# Reading the interface between a minibinder and CcdB

The target was the toxin CcdB from Reyranella, a member of a bacterial family best known for poisoning DNA gyrase. The site combined exposed hydrophobic side chains with loop and strand backbone available for hydrogen bonding. A 63-residue minibinder lay across it, mainly using its second and third helices.

Target sequence: MQLEVFANPLPRARRAFPYVVVLQSDISVQGSERIITFLAARSQVASVVGRLTPIVEFAGKEFVVLMPWMTSVPVSELRTPVADLRGFRDRIVDAIDWLFLDI

Starting binder: MKKEEIEKLVEEIKKIIKENDLSPLAAAFAESLERMKHMSDKIKIKILKKRLESVKKIAKEKQ

Predicted starting complex, target first:
Amino acid sequence: MQLEVFANPLPRARRAFPYVVVLQSDISVQGSERIITFLAARSQVASVVGRLTPIVEFAGKEFVVLMPWMTSVPVSELRTPVADLRGFRDRIVDAIDWLFLDI
Amino acid sequence: MKKEEIEKLVEEIKKIIKENDLSPLAAAFAESLERMKHMSDKIKIKILKKRLESVKKIAKEKQ
């Protein structure tokens, strides 16, 4: 499940952000929750691309990982994955580290 | 107080969304914020500060 893409399970948020990516599973608080963040089409948010908001690609299209929009969802709301972003692991993990670097 | 800082960050993000007519983000913000209730205040503040920066950039791009 980690670094897999799903349809956004938040029914109103998916109007703006149709997909989410599941982040590192070791951050699960309850075991039944998964930490996720939103994916936005690159054309929609071109000015927000950076180290904290890296570009990924699936299905022939570029998306921005909106790491600042990190939140959680029940695992039961995550059904069939639509893509696998393990090829972008290094840049996704780097963005997570930047989000929490100032401990 | 951390709860007061969280409230100020939330209010500022909502204001930018409203003033820039970013209505789809209003729903996304409200839903994602409700899901953050399980996170510590320290973690919420870190995320919300970065989210504020993100919303400002999105708003600027529409101009």

Every structure and binding effect here came from a prediction model, and none was measured. Each mutant was built on the best design so far, the baseline, and compared with it.

## The middle of helix 2

The R35G mutant's predicted affinity increased, making it the new baseline. Arginine had leaned on the target's L10 and T71 and formed a salt bridge with its E77. Glycine kept only the backbone hydrogen bond to target S72, while the binder's M36 gained one to target T71. Removing the side chain may have let the helix settle closer to that strand.

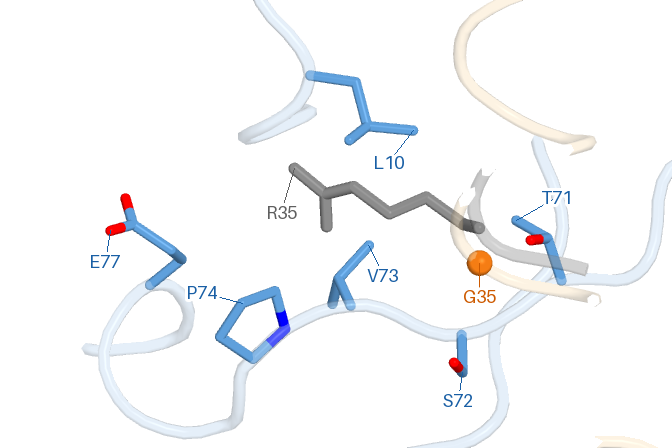
R35G beside target L10, T71, S72 and E77, with the old side chain gray, the new one orange and target residues blue. Here and below, any dashes link polar atoms that lie close in one sampled model; some don't hold up in repeat predictions, and the text doesn't count them.

Modelled binding after E31M and H38Y together was far worse than the baseline's. The binder's E31 had hydrogen-bonded to the backbone of target R12 and A13, and its H38 had rested against target E33. The mutant could not be placed reliably, and this pair alone could not show which mutation was responsible.

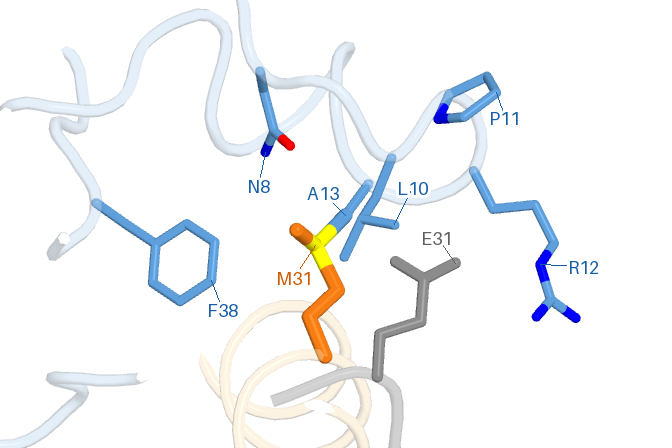
E31M near target L10, P11, R12 and A13.

For E31H alone, the computed verdict was a severely impaired binder. Again the model found no trustworthy arrangement, so changing E31 was enough to cause the setback. A carboxylate suits the exposed backbone NH groups at the start of a helix, as at target R12 and A13, and probably neither histidine nor methionine could replace it.

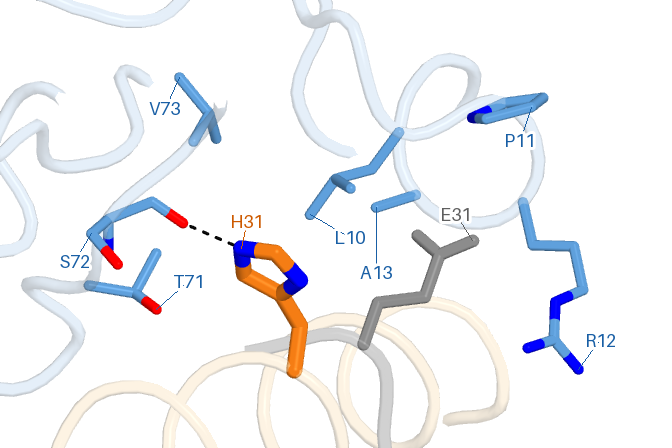
E31H near target L10, P11, R12 and A13.

## Helix 3 and the surface around target W69

With P24D and S54F, predicted affinity rose, and both mutations entered the baseline. D24 made fuller contact with target A16 than proline had. On helix 3, serine had touched target P68, whereas phenylalanine reached V48, L66, P68 and W69. Covering that greasy patch was a plausible source of the gain, though the two mutations arrived together.

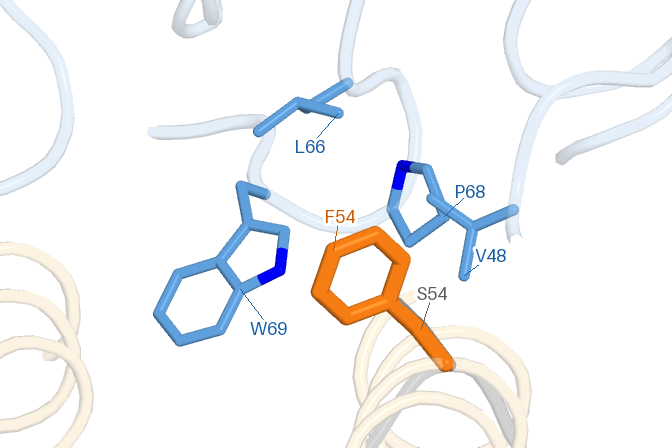
S54F among target V48, L66, P68 and W69.

After I47Y, expected binding fell far below the baseline. Tyrosine met the same target residues as isoleucine, M70 and F100, but over on helix 2 the binder's L25, A27 and A28 lost contacts with target F17, R12 and A13. The larger, more polar side chain may have fitted poorly and shifted the whole binder.

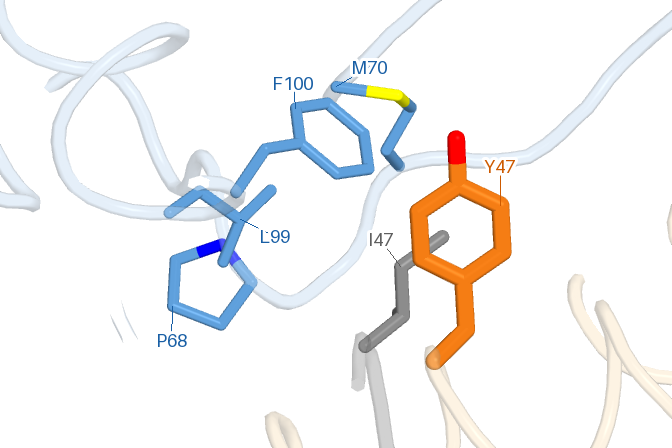
I47Y beside target M70 and F100.

The double mutant F29G and I58G was predicted to be a poorer binder. F29 had lain against target W69 and I58 against target V48, and the glycines hardly reached either. Lost hydrophobic surface and glycine's low helix propensity could both have contributed, with neither position singled out.

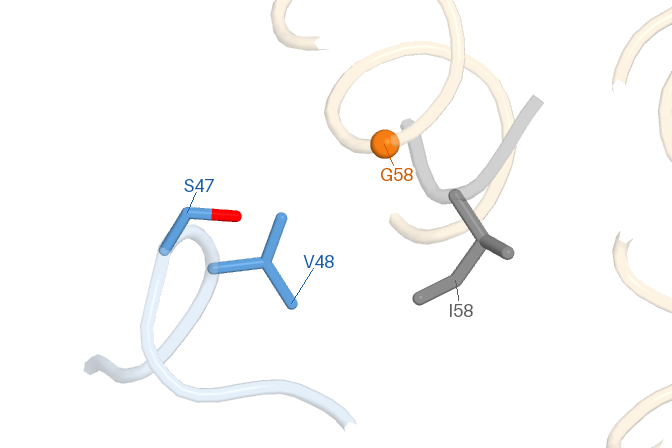
I58G near target S47 and V48.

K50F maintained the predicted affinity and was not carried forward. Phenylalanine touched the target's L52, P68 and L99, just as lysine had. Lysine's long hydrocarbon stem apparently served this patch as well as a ring did.

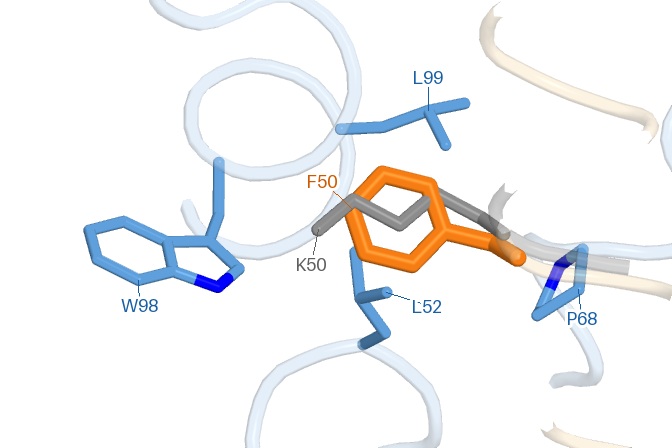
K50F beside target L52, P68 and L99.

Modelled binding with E61Q was on par with the baseline, which kept its glutamate. Glutamine stayed against target S47 and added a hydrogen bond to it. Exposed hydrogen bonds compete with water, which may be why this one brought no clear gain.

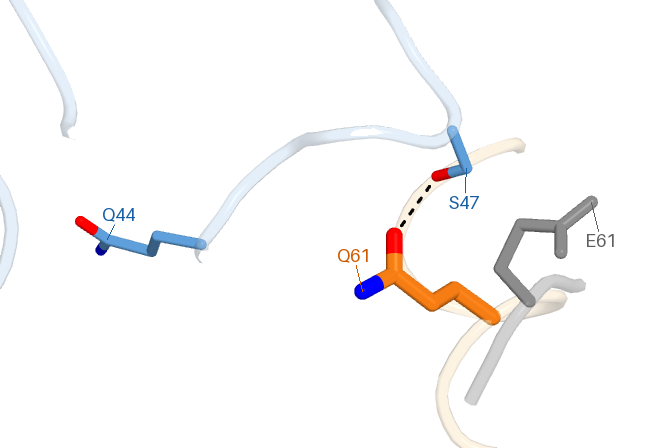
E61Q near target Q44 and S47.

Combining L25K and R51H gave a much weaker binder in the prediction. At position 25, lysine kept leucine's contact with target W69 but lost F17. R51 had hydrogen-bonded to the backbone of target P68 and M70, and the shorter histidine held only the bond to P68. Either loss could have mattered.

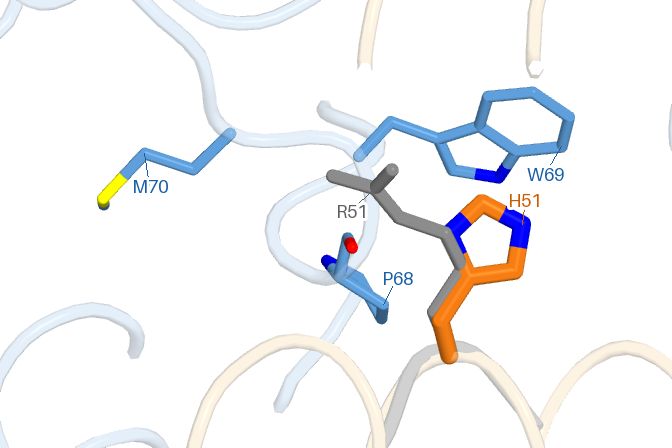
R51H beside target P68, W69 and M70.

## The aromatic patches and their rims

The A28E mutant's computed affinity dropped sharply. Alanine had touched target A13 and F17, and glutamate extended to F38 and W69 as well. The extra contact put a charge among aromatic rings, where shedding water was probably costly.

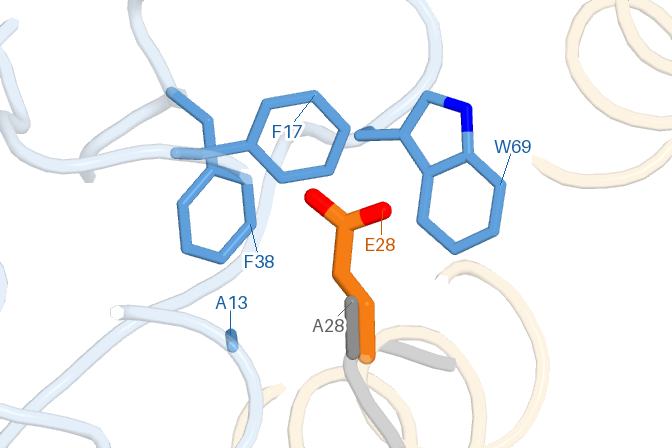
A28E among target A13, F17, F38 and W69.

Binding after F54E was predicted to be worse than the baseline's. Glutamate gave up the ring's contacts with target V48, L66, P68 and W69 and merely grazed T53. The binder's I58 also came away from target V48. This suggested that the phenylalanine was useful in its own right.

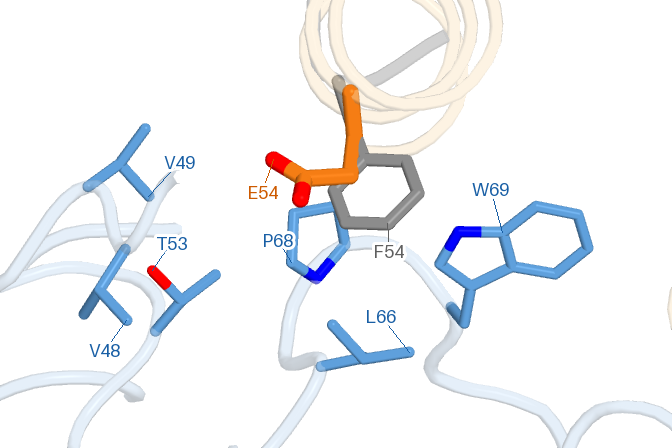
F54E near target V48, T53, L66, P68 and W69.

K46R came out of the model as an equivalent binder, so lysine stayed. Arginine still touched target F100 but lost lysine's hydrogen bond to that residue's backbone and its salt bridge with target D102. Those polar links seemed to contribute little.

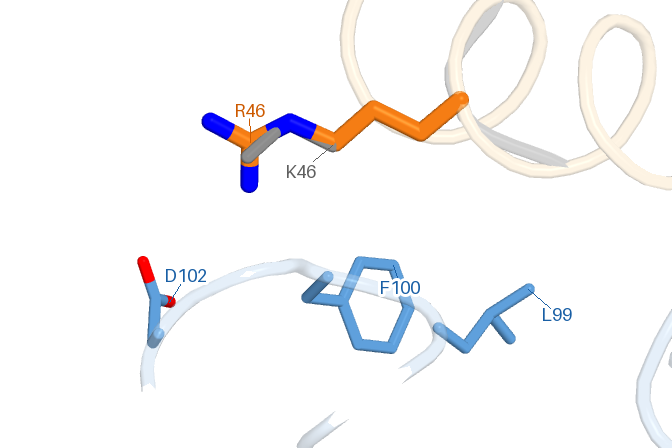
K46R near target L99, F100 and D102.

With F54Y, predicted affinity held steady, and the baseline was unchanged. Tyrosine remained against target V48 and W69, though it lost L66 and P68. An aromatic ring over the first two appeared to be enough, and the hydroxyl offered no advantage.

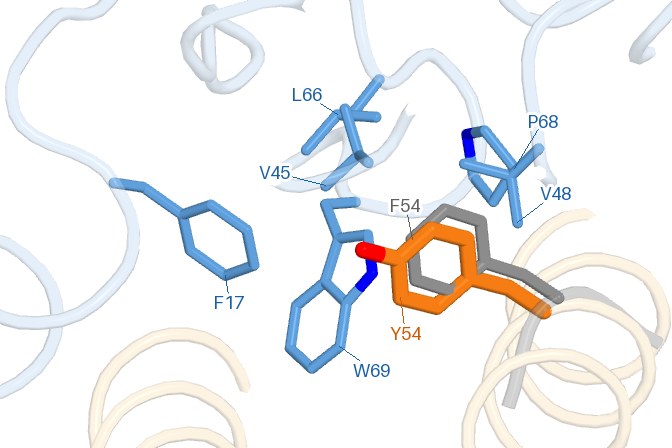
F54Y among target V48, L66, P68 and W69.

Modelled binding after A28L was better, and this mutant became the baseline. Leucine added target F38 and W69 to alanine's contacts with A13 and F17, and the binder's R51 gained a hydrogen bond to the backbone of target W69. Glutamate had reached the same side chains with the opposite result, so the pocket seemed to reward filling only when the filler was nonpolar.

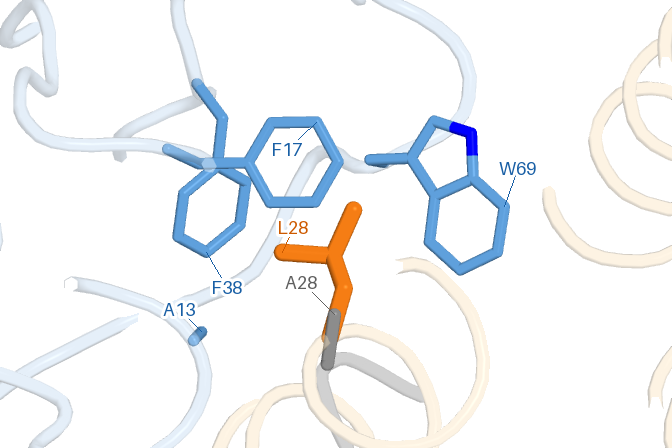
A28L among target A13, F17, F38 and W69.

## The loop at target P68 and the nearby helices

For K50T with R51E, the predicted verdict was a badly weakened binder. Threonine fell short of target L99, which lysine had reached. Glutamate lost all of arginine's hydrogen bonds to the backbone of target P68, W69 and M70, as expected for a carboxylate that cannot donate to carbonyls. Both mutants that replaced R51 fared very poorly, but each carried a second mutation, so its importance remained an inference.

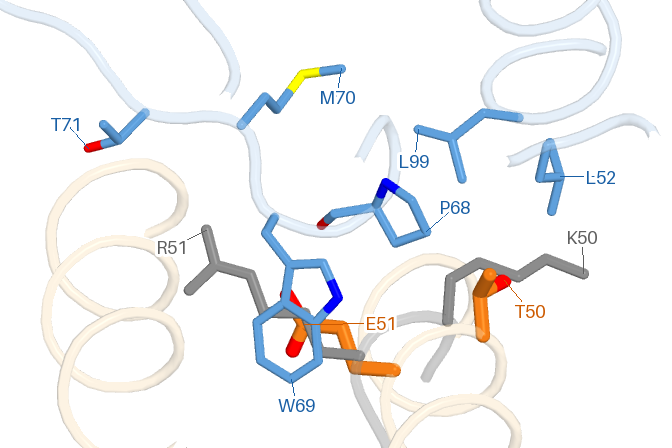
K50T and R51E near target L52, P68, W69, M70 and L99.

The A27G mutant's expected affinity was about the same, and alanine was retained. Its methyl group had rested on target R12, while glycine only brushed R12 and A13. That small contact appeared dispensable.

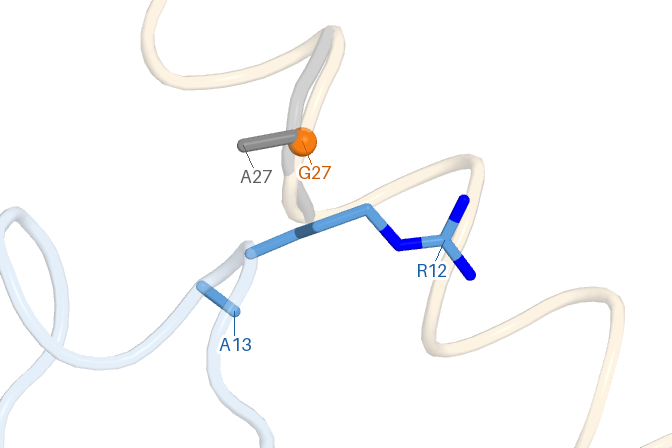
A27G beside target R12 and A13.

After I47D, computed binding was far worse than the baseline's. Aspartate lost isoleucine's close contact with target M70 and F100, leaving a charge in hydrophobic surroundings that it scarcely touched. Taken with the tyrosine result, this suggested that the position needed both a nonpolar side chain and a suitable size.

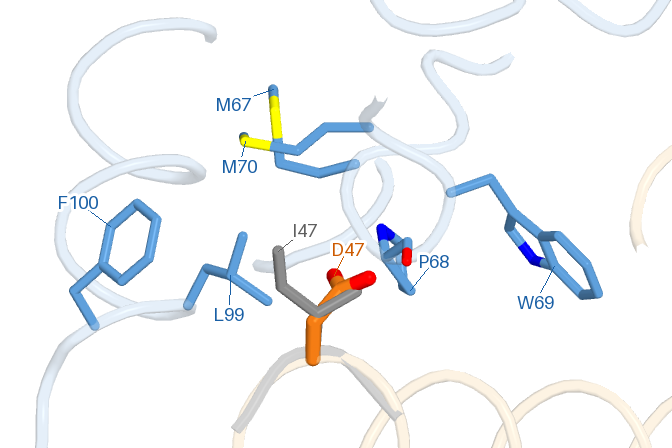
I47D near target P68, M70, L99 and F100.

F54D was modelled as an impaired binder and was set aside. In this baseline, phenylalanine touched target V48, T53, L66 and W69. Aspartate kept V48 and W69 and even hydrogen-bonded to the latter, but that apparently did not make up for the ring. Both acidic residues tried here did worse than phenylalanine, while tyrosine matched it.

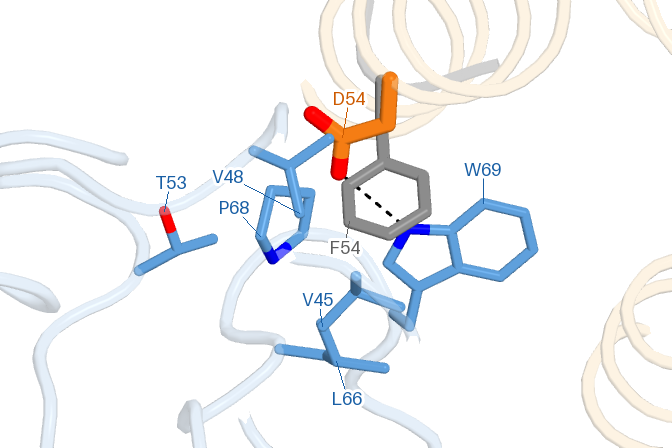
F54D among target V48, T53, L66 and W69.

## The interface as a whole

The best design carried P24D, A28L, R35G and S54F. It was predicted to bind far better than the starting binder, with a confidently modelled interface.

Final binder: MKKEEIEKLVEEIKKIIKENDLSDLAALFAESLEGMKHMSDKIKIKILKKRLEFVKKIAKEKQ

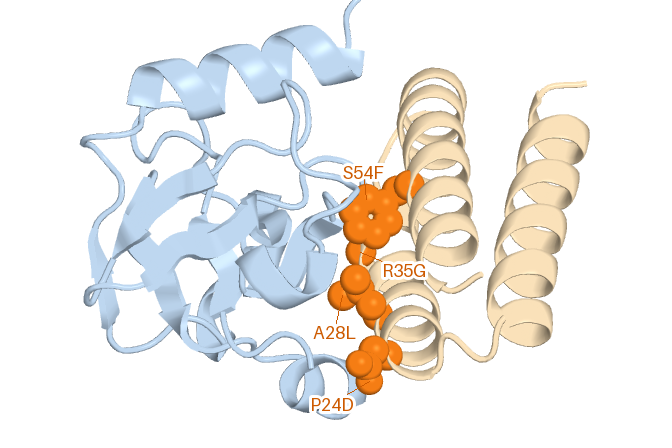
The final complex, with the target pale blue, the binder pale orange and side chains that differ from the start shown as orange spheres.

The predictions favored nonpolar side chains fitted to the target's hydrophobic patches: leucine at binder position 28 among target F17, F38 and W69, an aromatic ring at 54 over target V48 and W69, and isoleucine at 47 against target M70 and F100. They also favored glutamate at 31, facing the backbone of target R12 and A13, and glycine over arginine at 35, beside target S72.

Evidence from paired mutations, which was less direct, supported keeping the binder's R51 as a hydrogen-bond donor to the target's P68 to M70 backbone, along with the hydrophobic L25, F29 and I58. Binder positions 27, 46, 50 and 61 each tolerated a substitution without a predicted gain.

The changes to avoid, according to the model, were acidic residues at binder positions 28, 47 and 54, a bulky tyrosine at 47, and replacing E31. Added contact tended to help only when the side chain's chemistry suited the surface it covered.